# A nanobody against a Microbacteriaceae phage repressor

The starting design is a 123-residue nanobody, and how it sits on its target, a phage repressor protein from Microbacteriaceae, is uncertain: the modelling settles on no dependable arrangement of the two. All structures and binding effects described here are computed, and none is measured.

Target sequence, possibly one domain of the protein: MTTYQPRLADTLSRMETRSARFNAAVGKQLRAEIAAGGSNITDMARMIGIARSALDNYVTGKRAIPIPIAYKVCESLGIDPHVVVARAEERFATETRHTAAR

Starting nanobody: QVQLQESGGGLVQPGGSLRLSCAASGDTSSINLVGWYRQAPGHQRELVAVKNSGGSSMYTESVKGRFTISRDNARKMVYLQMNSLKPEDTAVYYCNAKIRIDLPRGSAAIQYWGQGTQVTVSS

Folding the sequences together gives this model.
């Protein structure tokens, strides 16, 4: 008879969701800006020199987007990175205020 | 309203050079990104180079070190200097300009395209 016991590492990974949520907000904001700029994930990935699947993971929030990648996307679109971060921060701050009341 | 007209395309041997020009006219003061795209027969249009209003340039990997985008704002010109040309660079080249409009809940881009200029690299 087999018993299941969750690992401590899985529990700790779940506890780090706040920082992951902020990084995902940045990635998702960049996805919106790519579309608004008349581009697409395939062209953007080619321009910044990474695999299409890697960029897709970053801008859907499946993986943390590296700062250099975020910067290259902004350069390619002609967007001030500060604008993107400010828009992502606005969403994240609203969510944090709502949940931080606990 | 912006109009773009490319020139400078032609036939060149491998290893040769061409300089593409793009003349912009109309209300160009709000353009925040200029660029060059290309489309080969049977392929989707692909981004080649961009230059933002802050002066930074980016290039697709296959042209880095060979192509240079530049901009002369006083003359309303955008250039693409193409060196060490390869048969794979054969395409119609399009100039592109973008104006980003901030809206209350996000942004949008208005794009303008030129008519294209043919570049053929063949021995």
């Amino acid at each position: 008879m087999t018993t299941y016991q969750p690992r401590l590492a899985d529990t700790l990974s779940r506890m780090e969701t706040r920082s992951a949520r902020f990084n995902a907000a940045v990635g998702k904001q960049l996805r919106a800006e790519i579309a608004a700029g008349g581009s697409n994930i395939t062209d953007m990935a080619r321009m910044i020199g990474i695999a299409r699947s890697a960029l897709d993971n970053y801008v859907t929030g499946k993986r943390a987007i590296p700062i250099p990648i975020a910067y290259k996307v902004c350069e390619s679109l002609g967007i001030d990175p500060h604008v993107v971060v400010a828009r992502a921060e606005e969403r994240f701050a609203t969510e944090t205020r709502h949940t931080a009341a606990r | 309203q912006v109009q773009l007209q490319e020139s400078g395309g032609g036939l060149v041997q491998p290893g040769g050079s061409l300089r593409l020009s793009c003349a912009a006219s109309g209300d160009t003061s709000s353009i925040n990104l200029v660029g060059w795209y290309r489309q080969a027969p049977g392929h989707q249009r692909e981004l080649v180079a961009v230059k933002n209003s802050g002066g930074s340039s980016m290039y697709t990997e296959s042209v880095k070190g060979r192509f240079t985008i530049s901009r002369d704002n006083a003359r309303k010109m955008v250039y693409l200097q193409m060196n060490s040309l390869k048969p794979e660079d054969t395409a119609v080249y399009y100039c592109n300009a973008k104006i980003r409009i901030d809206l209350p809940r996000g942004s949008a881009a208005i794009q303008y395209w030129g008519q294209g200029t043919q570049v053929t690299v063949s021995s």

Residues are numbered sequentially along each chain, without an antibody numbering scheme. Each design is compared with the baseline, the best design up to that point.

## Across the three CDR loops

Does L33Y, in the binder's CDR1, make binding tighter, looser or the same?

Looser, by prediction. Tyrosine replaces a compact aliphatic side chain with a larger ring and a hydroxyl group. Neither version has a reliable placement on the target, so contacts cannot explain the loss. Leu33 stays.

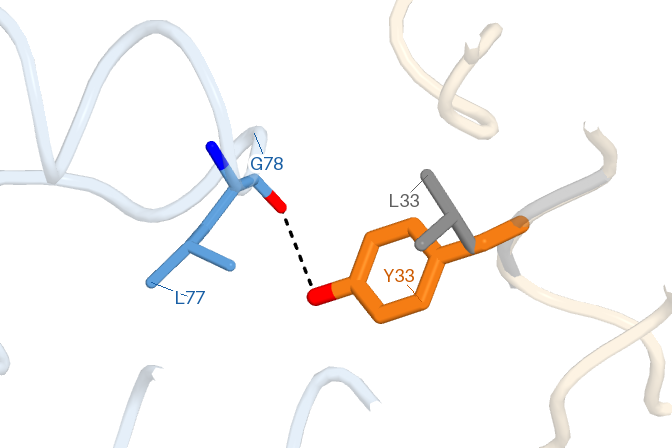
L33Y near target Leu77 and Gly78, with the old binder laid onto the new pose, the old side chain gray, the new one orange and target residues blue. Only one of the repeated predictions is pictured each time, with dashes for its possible hydrogen bonds; a bond that most other predictions lack is treated as absent in the text.

Is R100A, in CDR3, worth making if the goal is tighter binding?

No, it is predicted to bind worse. Alanine gives up the reach, charge and hydrogen-bond donors of the binder's Arg100. The complex is uncertain before and after, leaving it unclear which of these matters. Arg100 is kept.

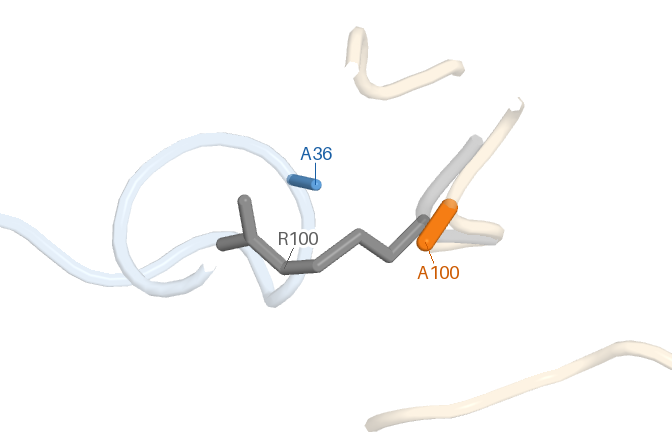
R100A near target Ala36, with the old binder laid onto the new pose.

Could G54R, in CDR2, raise affinity for the target?

Yes, predicted binding improves. The nanobody now takes up a defined position, with its Arg54 grazing target Asp80 and Pro81. A positive side chain may be welcome near an aspartate, but no salt bridge appears, and so light a touch hardly explains the gain. G54R enters the baseline.

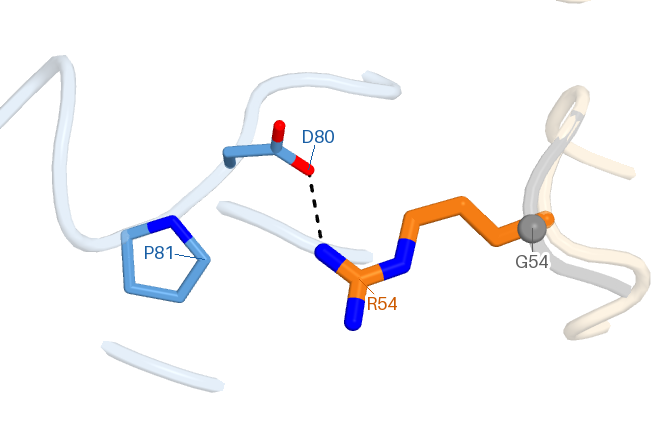
G54R beside target Asp80 and Pro81.

## CDR3 and the CDR1 contact

What is the verdict on D102E in CDR3: tighter, looser or the same?

About the same, as computed. The binder's Asp102 forms a salt bridge with target Arg87, and Glu102 forms it too. Two flexible charged partners can apparently absorb one extra methylene group. The baseline keeps Asp102.

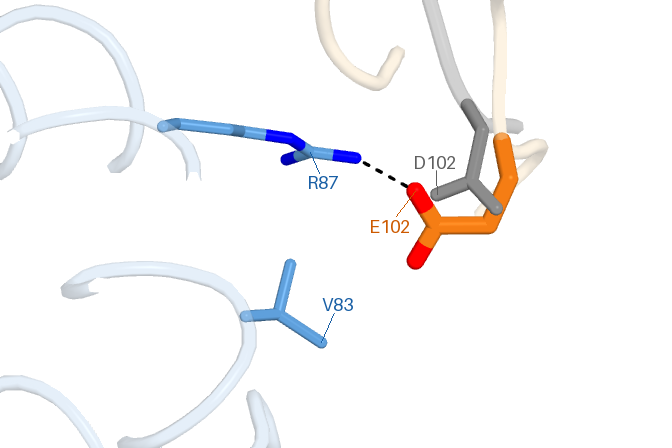
D102E with target Val83 and Arg87.

Is a design combining L33F in CDR1 and R105Y in CDR3 worth synthesizing?

No, it is expected to bind far worse. In the baseline, binder Leu33 rests against target Leu77, a natural hydrophobic pairing, while binder Arg105 has no lasting contact. With both aromatics in place, the complex becomes uncertain. A ring may fit poorly at position 33, which would agree with L33Y, but R105Y could equally contribute. Both substitutions are dropped.

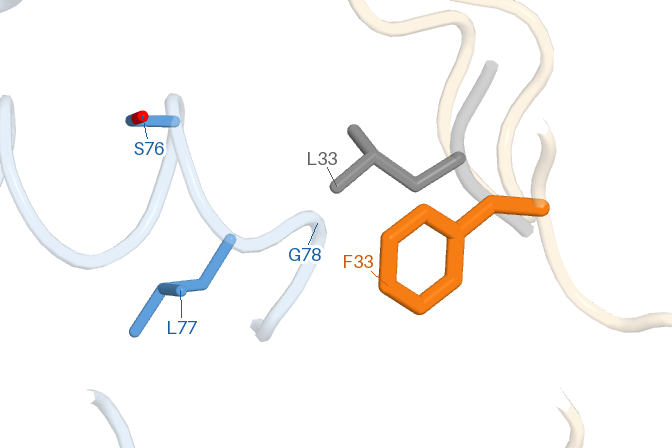
L33F near target Ser76, Leu77 and Gly78.

Could P104R, in CDR3, strengthen binding?

No, predicted binding stays level. The binder's Pro104 makes no consistent contact, and Arg104 only brushes target Glu90. The charges are complementary, but they seem to meet too loosely to count. The baseline is unchanged.

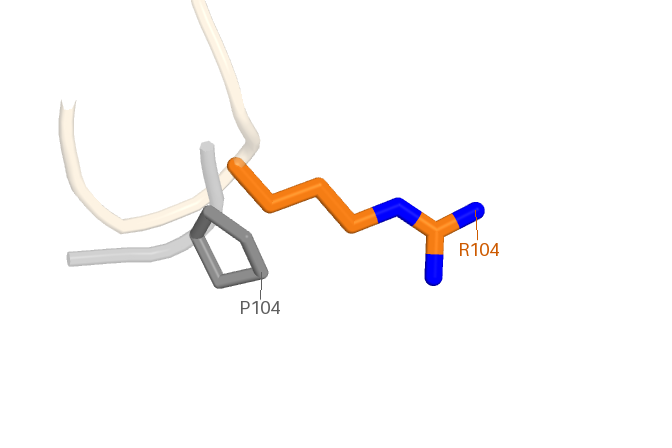
P104R, with no target residue close enough to be drawn.

## From the base of CDR3 to its middle

Does R100D tighten binding, loosen it or leave it alone?

It loosens predicted binding greatly. The binder's Arg100 lies against target Ile79 and close to the like charge of target Arg87. An acid might seem a better neighbor for that arginine, yet with Asp100 the nanobody has no dependable placement. The long arginine side chain probably supplies packing that outweighs any repulsion. Arg100 stays.

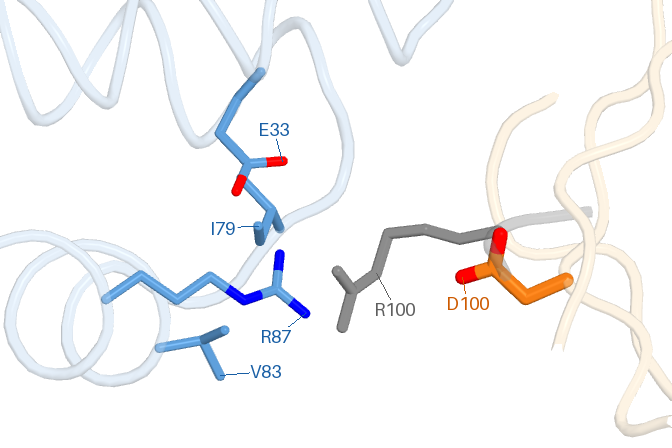
R100D laid onto the earlier design's pose, with target Glu33, Ile79, Val83 and Arg87.

Would R100F be worth making for a tighter binder?

No, it is modelled as binding far worse. Phenylalanine could in principle take over the binder's contact with target Ile79 while removing the charge near target Arg87. Instead, the arrangement of the complex becomes unreliable. Hydrophobic bulk seems a poor stand-in for a flexible chain with a polar tip, and the substitution is discarded.

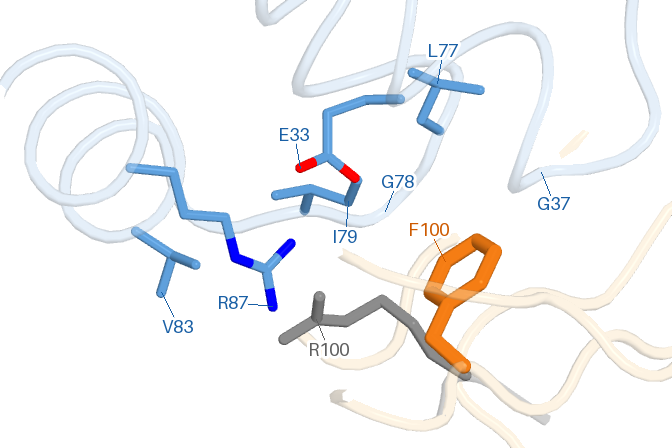
R100F among target residues including Gly78, Ile79 and Arg87.

Could K98V, at the base of CDR3, boost affinity?

No, predicted affinity falls. The binder's Lys98 reaches target Gly37 at the end of a helix, whereas Val98 holds no regular contact. Glycine offers no side chain to meet a partner halfway, so the short, branched valine probably lacks the reach. Lys98 is retained.

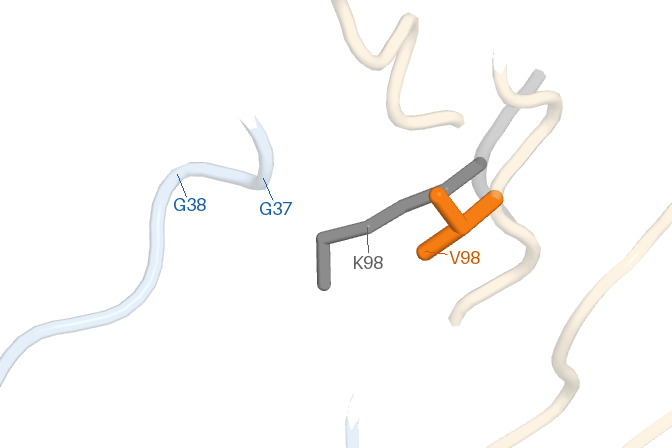
K98V with target Gly37 and Gly38.

Is binding tighter, looser or the same with L103I?

About the same in the prediction. The binder's Leu103 only skims target Arg87, and Ile103 loses even that, while binder Arg54 settles against target Asp80. Neither isomer buries itself in the target, which may be why the branching matters little. Leu103 remains.

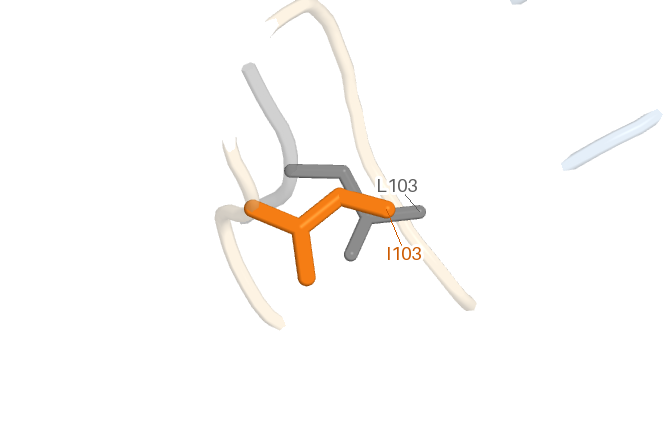
L103I, with no target residue near enough to be shown.

Does R100E merit synthesis if tighter binding is the aim?

No, computed binding is far worse. Glutamate is longer than aspartate, but it too leaves the complex unsettled, where the binder's Arg100 has a defined contact with target Ile79. Both acids fare badly despite the nearby target Arg87, so that charge alone is a poor guide to this position. The baseline keeps Arg100.

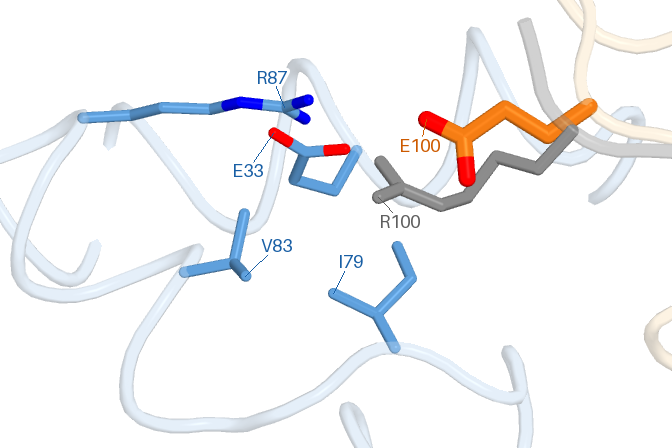
R100E with target Glu33, Ile79, Val83 and Arg87.

## CDR3 along the target's helices and the Gly78 loop

Could G106S increase affinity for the target?

Yes, it is predicted to. The binder's Gly106 makes a backbone hydrogen bond to target Arg87. Ser106 instead makes light contact with that residue and with target Gln29, Ala32, Glu33 and Ala36, along one face of a helix. Elsewhere, binder Arg100 leaves target Ile79, and binder Ser107 loses a hydrogen bond to target Glu33.

The contacts give a mixed account, though a small side chain may begin to fill space against the helix or steady the loop. G106S joins G54R in the baseline.

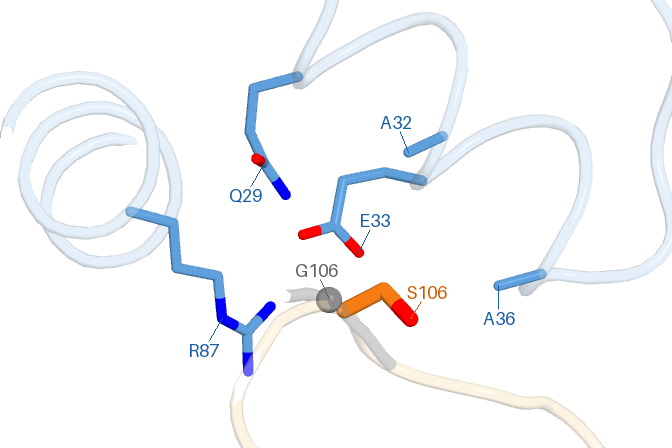
G106S with target Gln29, Ala32, Glu33, Ala36 and Arg87.

On this baseline, is R100F tighter, looser or the same?

Far looser, according to the prediction. The binder's Arg100 now donates a hydrogen bond to the backbone of target Gly78, in a loop. Phenylalanine cannot make that bond, and the design loses its defined position on the target. This suggests that arginine's polar tip matters as well as its length. Arg100 is kept.

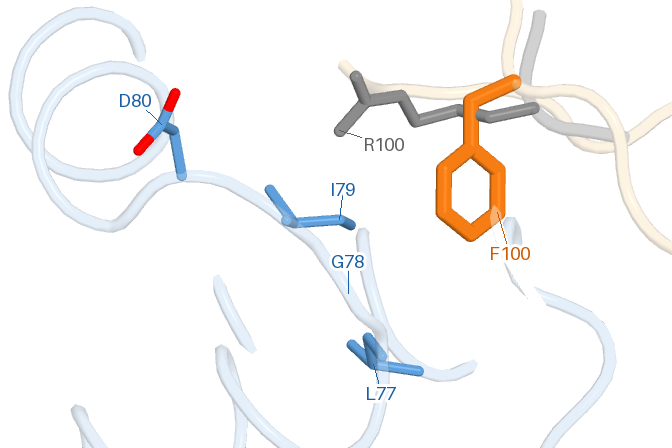
R100F beside target Leu77, Gly78, Ile79 and Asp80.

Is the pairing of P104R and S106V worth making for tighter binding?

Yes, the pair is expected to bind better. Binder Pro104 only grazes target Arg87 and Glu90, whereas Arg104 hydrogen-bonds to Arg87 through its backbone. Binder Val106 turns serine's light touches into packing against target Ala32, Glu33 and Ala36, and adds its own backbone bond to Arg87.

A small hydrophobic side chain plausibly suits a helix face bearing two alanines, and removing proline may free the loop to adjust. P104R alone is neutral on an earlier baseline, but S106V is never tested alone, so the credit stays with the pair. Both are carried forward.

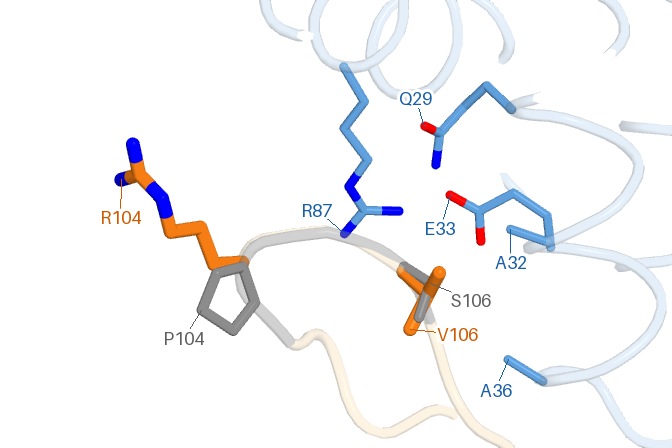
S106V and P104R with target Gln29, Ala32, Glu33, Ala36 and Arg87.

With Arg104 and Val106 in place, could R100F boost binding?

No, predicted binding drops. This time the complex stays defined: binder Phe100 leans on target Ile79, and binder Asp102 gains a salt bridge with target Arg87. However, the hydrogen bonds from binder Arg100 and Asn32 to the backbone of target Gly78 both disappear. So do the binder's Thr60 contact with target Arg46 and its Leu103 backbone bond to Arg87. The new contacts apparently cannot repay those losses, and Arg100 stays.

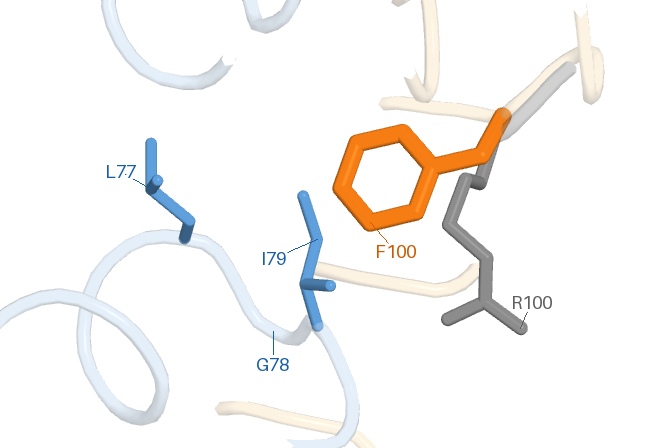
R100F with target Leu77, Gly78 and Ile79.

Does A109V make binding tighter, looser or the same?

Looser, as modelled. The binder's Ala109 forms a backbone-to-backbone hydrogen bond with target Ala36 and sits against target Gly37. Val109 touches both but loses the bond. Binder Asn32 also loses its bond to target Gly78, and binder Thr60 its contact with target Arg46. The branched side chain probably holds the backbones apart and shifts the nanobody. Ala109 is retained.

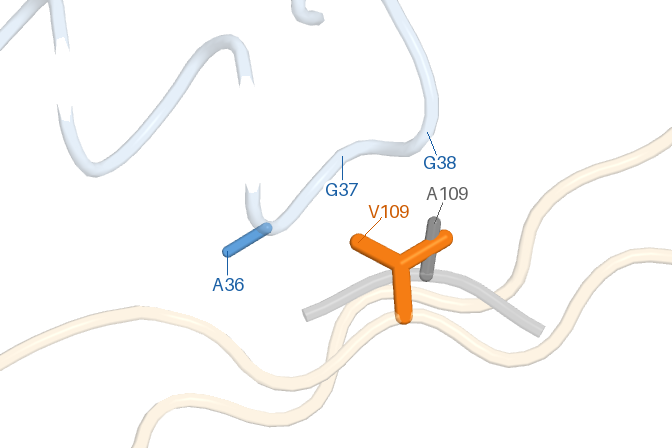
A109V with target Ala36, Gly37 and Gly38.

## The whole interface

The best design carries G54R, P104R and G106V, the last reached by way of serine. It is predicted to bind far better than the starting nanobody, with a confidently modelled interface.

Its sequence: QVQLQESGGGLVQPGGSLRLSCAASGDTSSINLVGWYRQAPGHQRELVAVKNSRGSSMYTESVKGRFTISRDNARKMVYLQMNSLKPEDTAVYYCNAKIRIDLRRVSAAIQYWGQGTQVTVSS

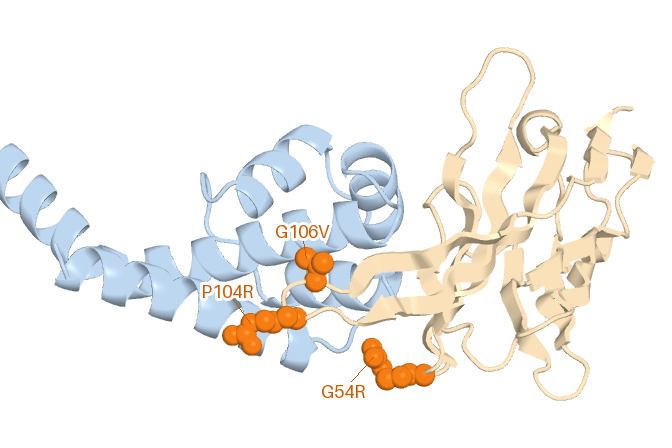
The whole final complex, with the target pale blue, the binder pale orange and the side chains that differ from the start as orange spheres.

What does this target want from a binder?

The predictions favor a CDR3 that lies close along the target helix from Gln29 to Gly37, with a compact hydrophobic valine at binder position 106, a small alanine at 109 and a long lysine at 98 reaching target Gly38. Target Arg87 is held largely by the backbone of binder residues 103, 104 and 106, along with Ser107. Conservative swaps at binder positions 102 and 103 make little difference.

At the target's Leu77 and Gly78, the predictions favor the binder's aliphatic Leu33 and hydrogen-bond donors in Asn32 and Arg100. Binder Arg54 is favored too, although it has no clear contact in the final complex.

The rest of the modelled interface is untested by substitution. Binder Met58 nestles among target Met47, Ile48, Lys72, Glu75 and Ser76, while binder Asn52 and Ser56 hydrogen-bond to target Glu75. In the framework, binder Glu46 pairs with target Arg46, supported by packing from binder Leu47 and Thr60.

The predictions argue against acids, alanine or phenylalanine at binder position 100, valine at 98 or 109, and tyrosine, probably also phenylalanine, at 33.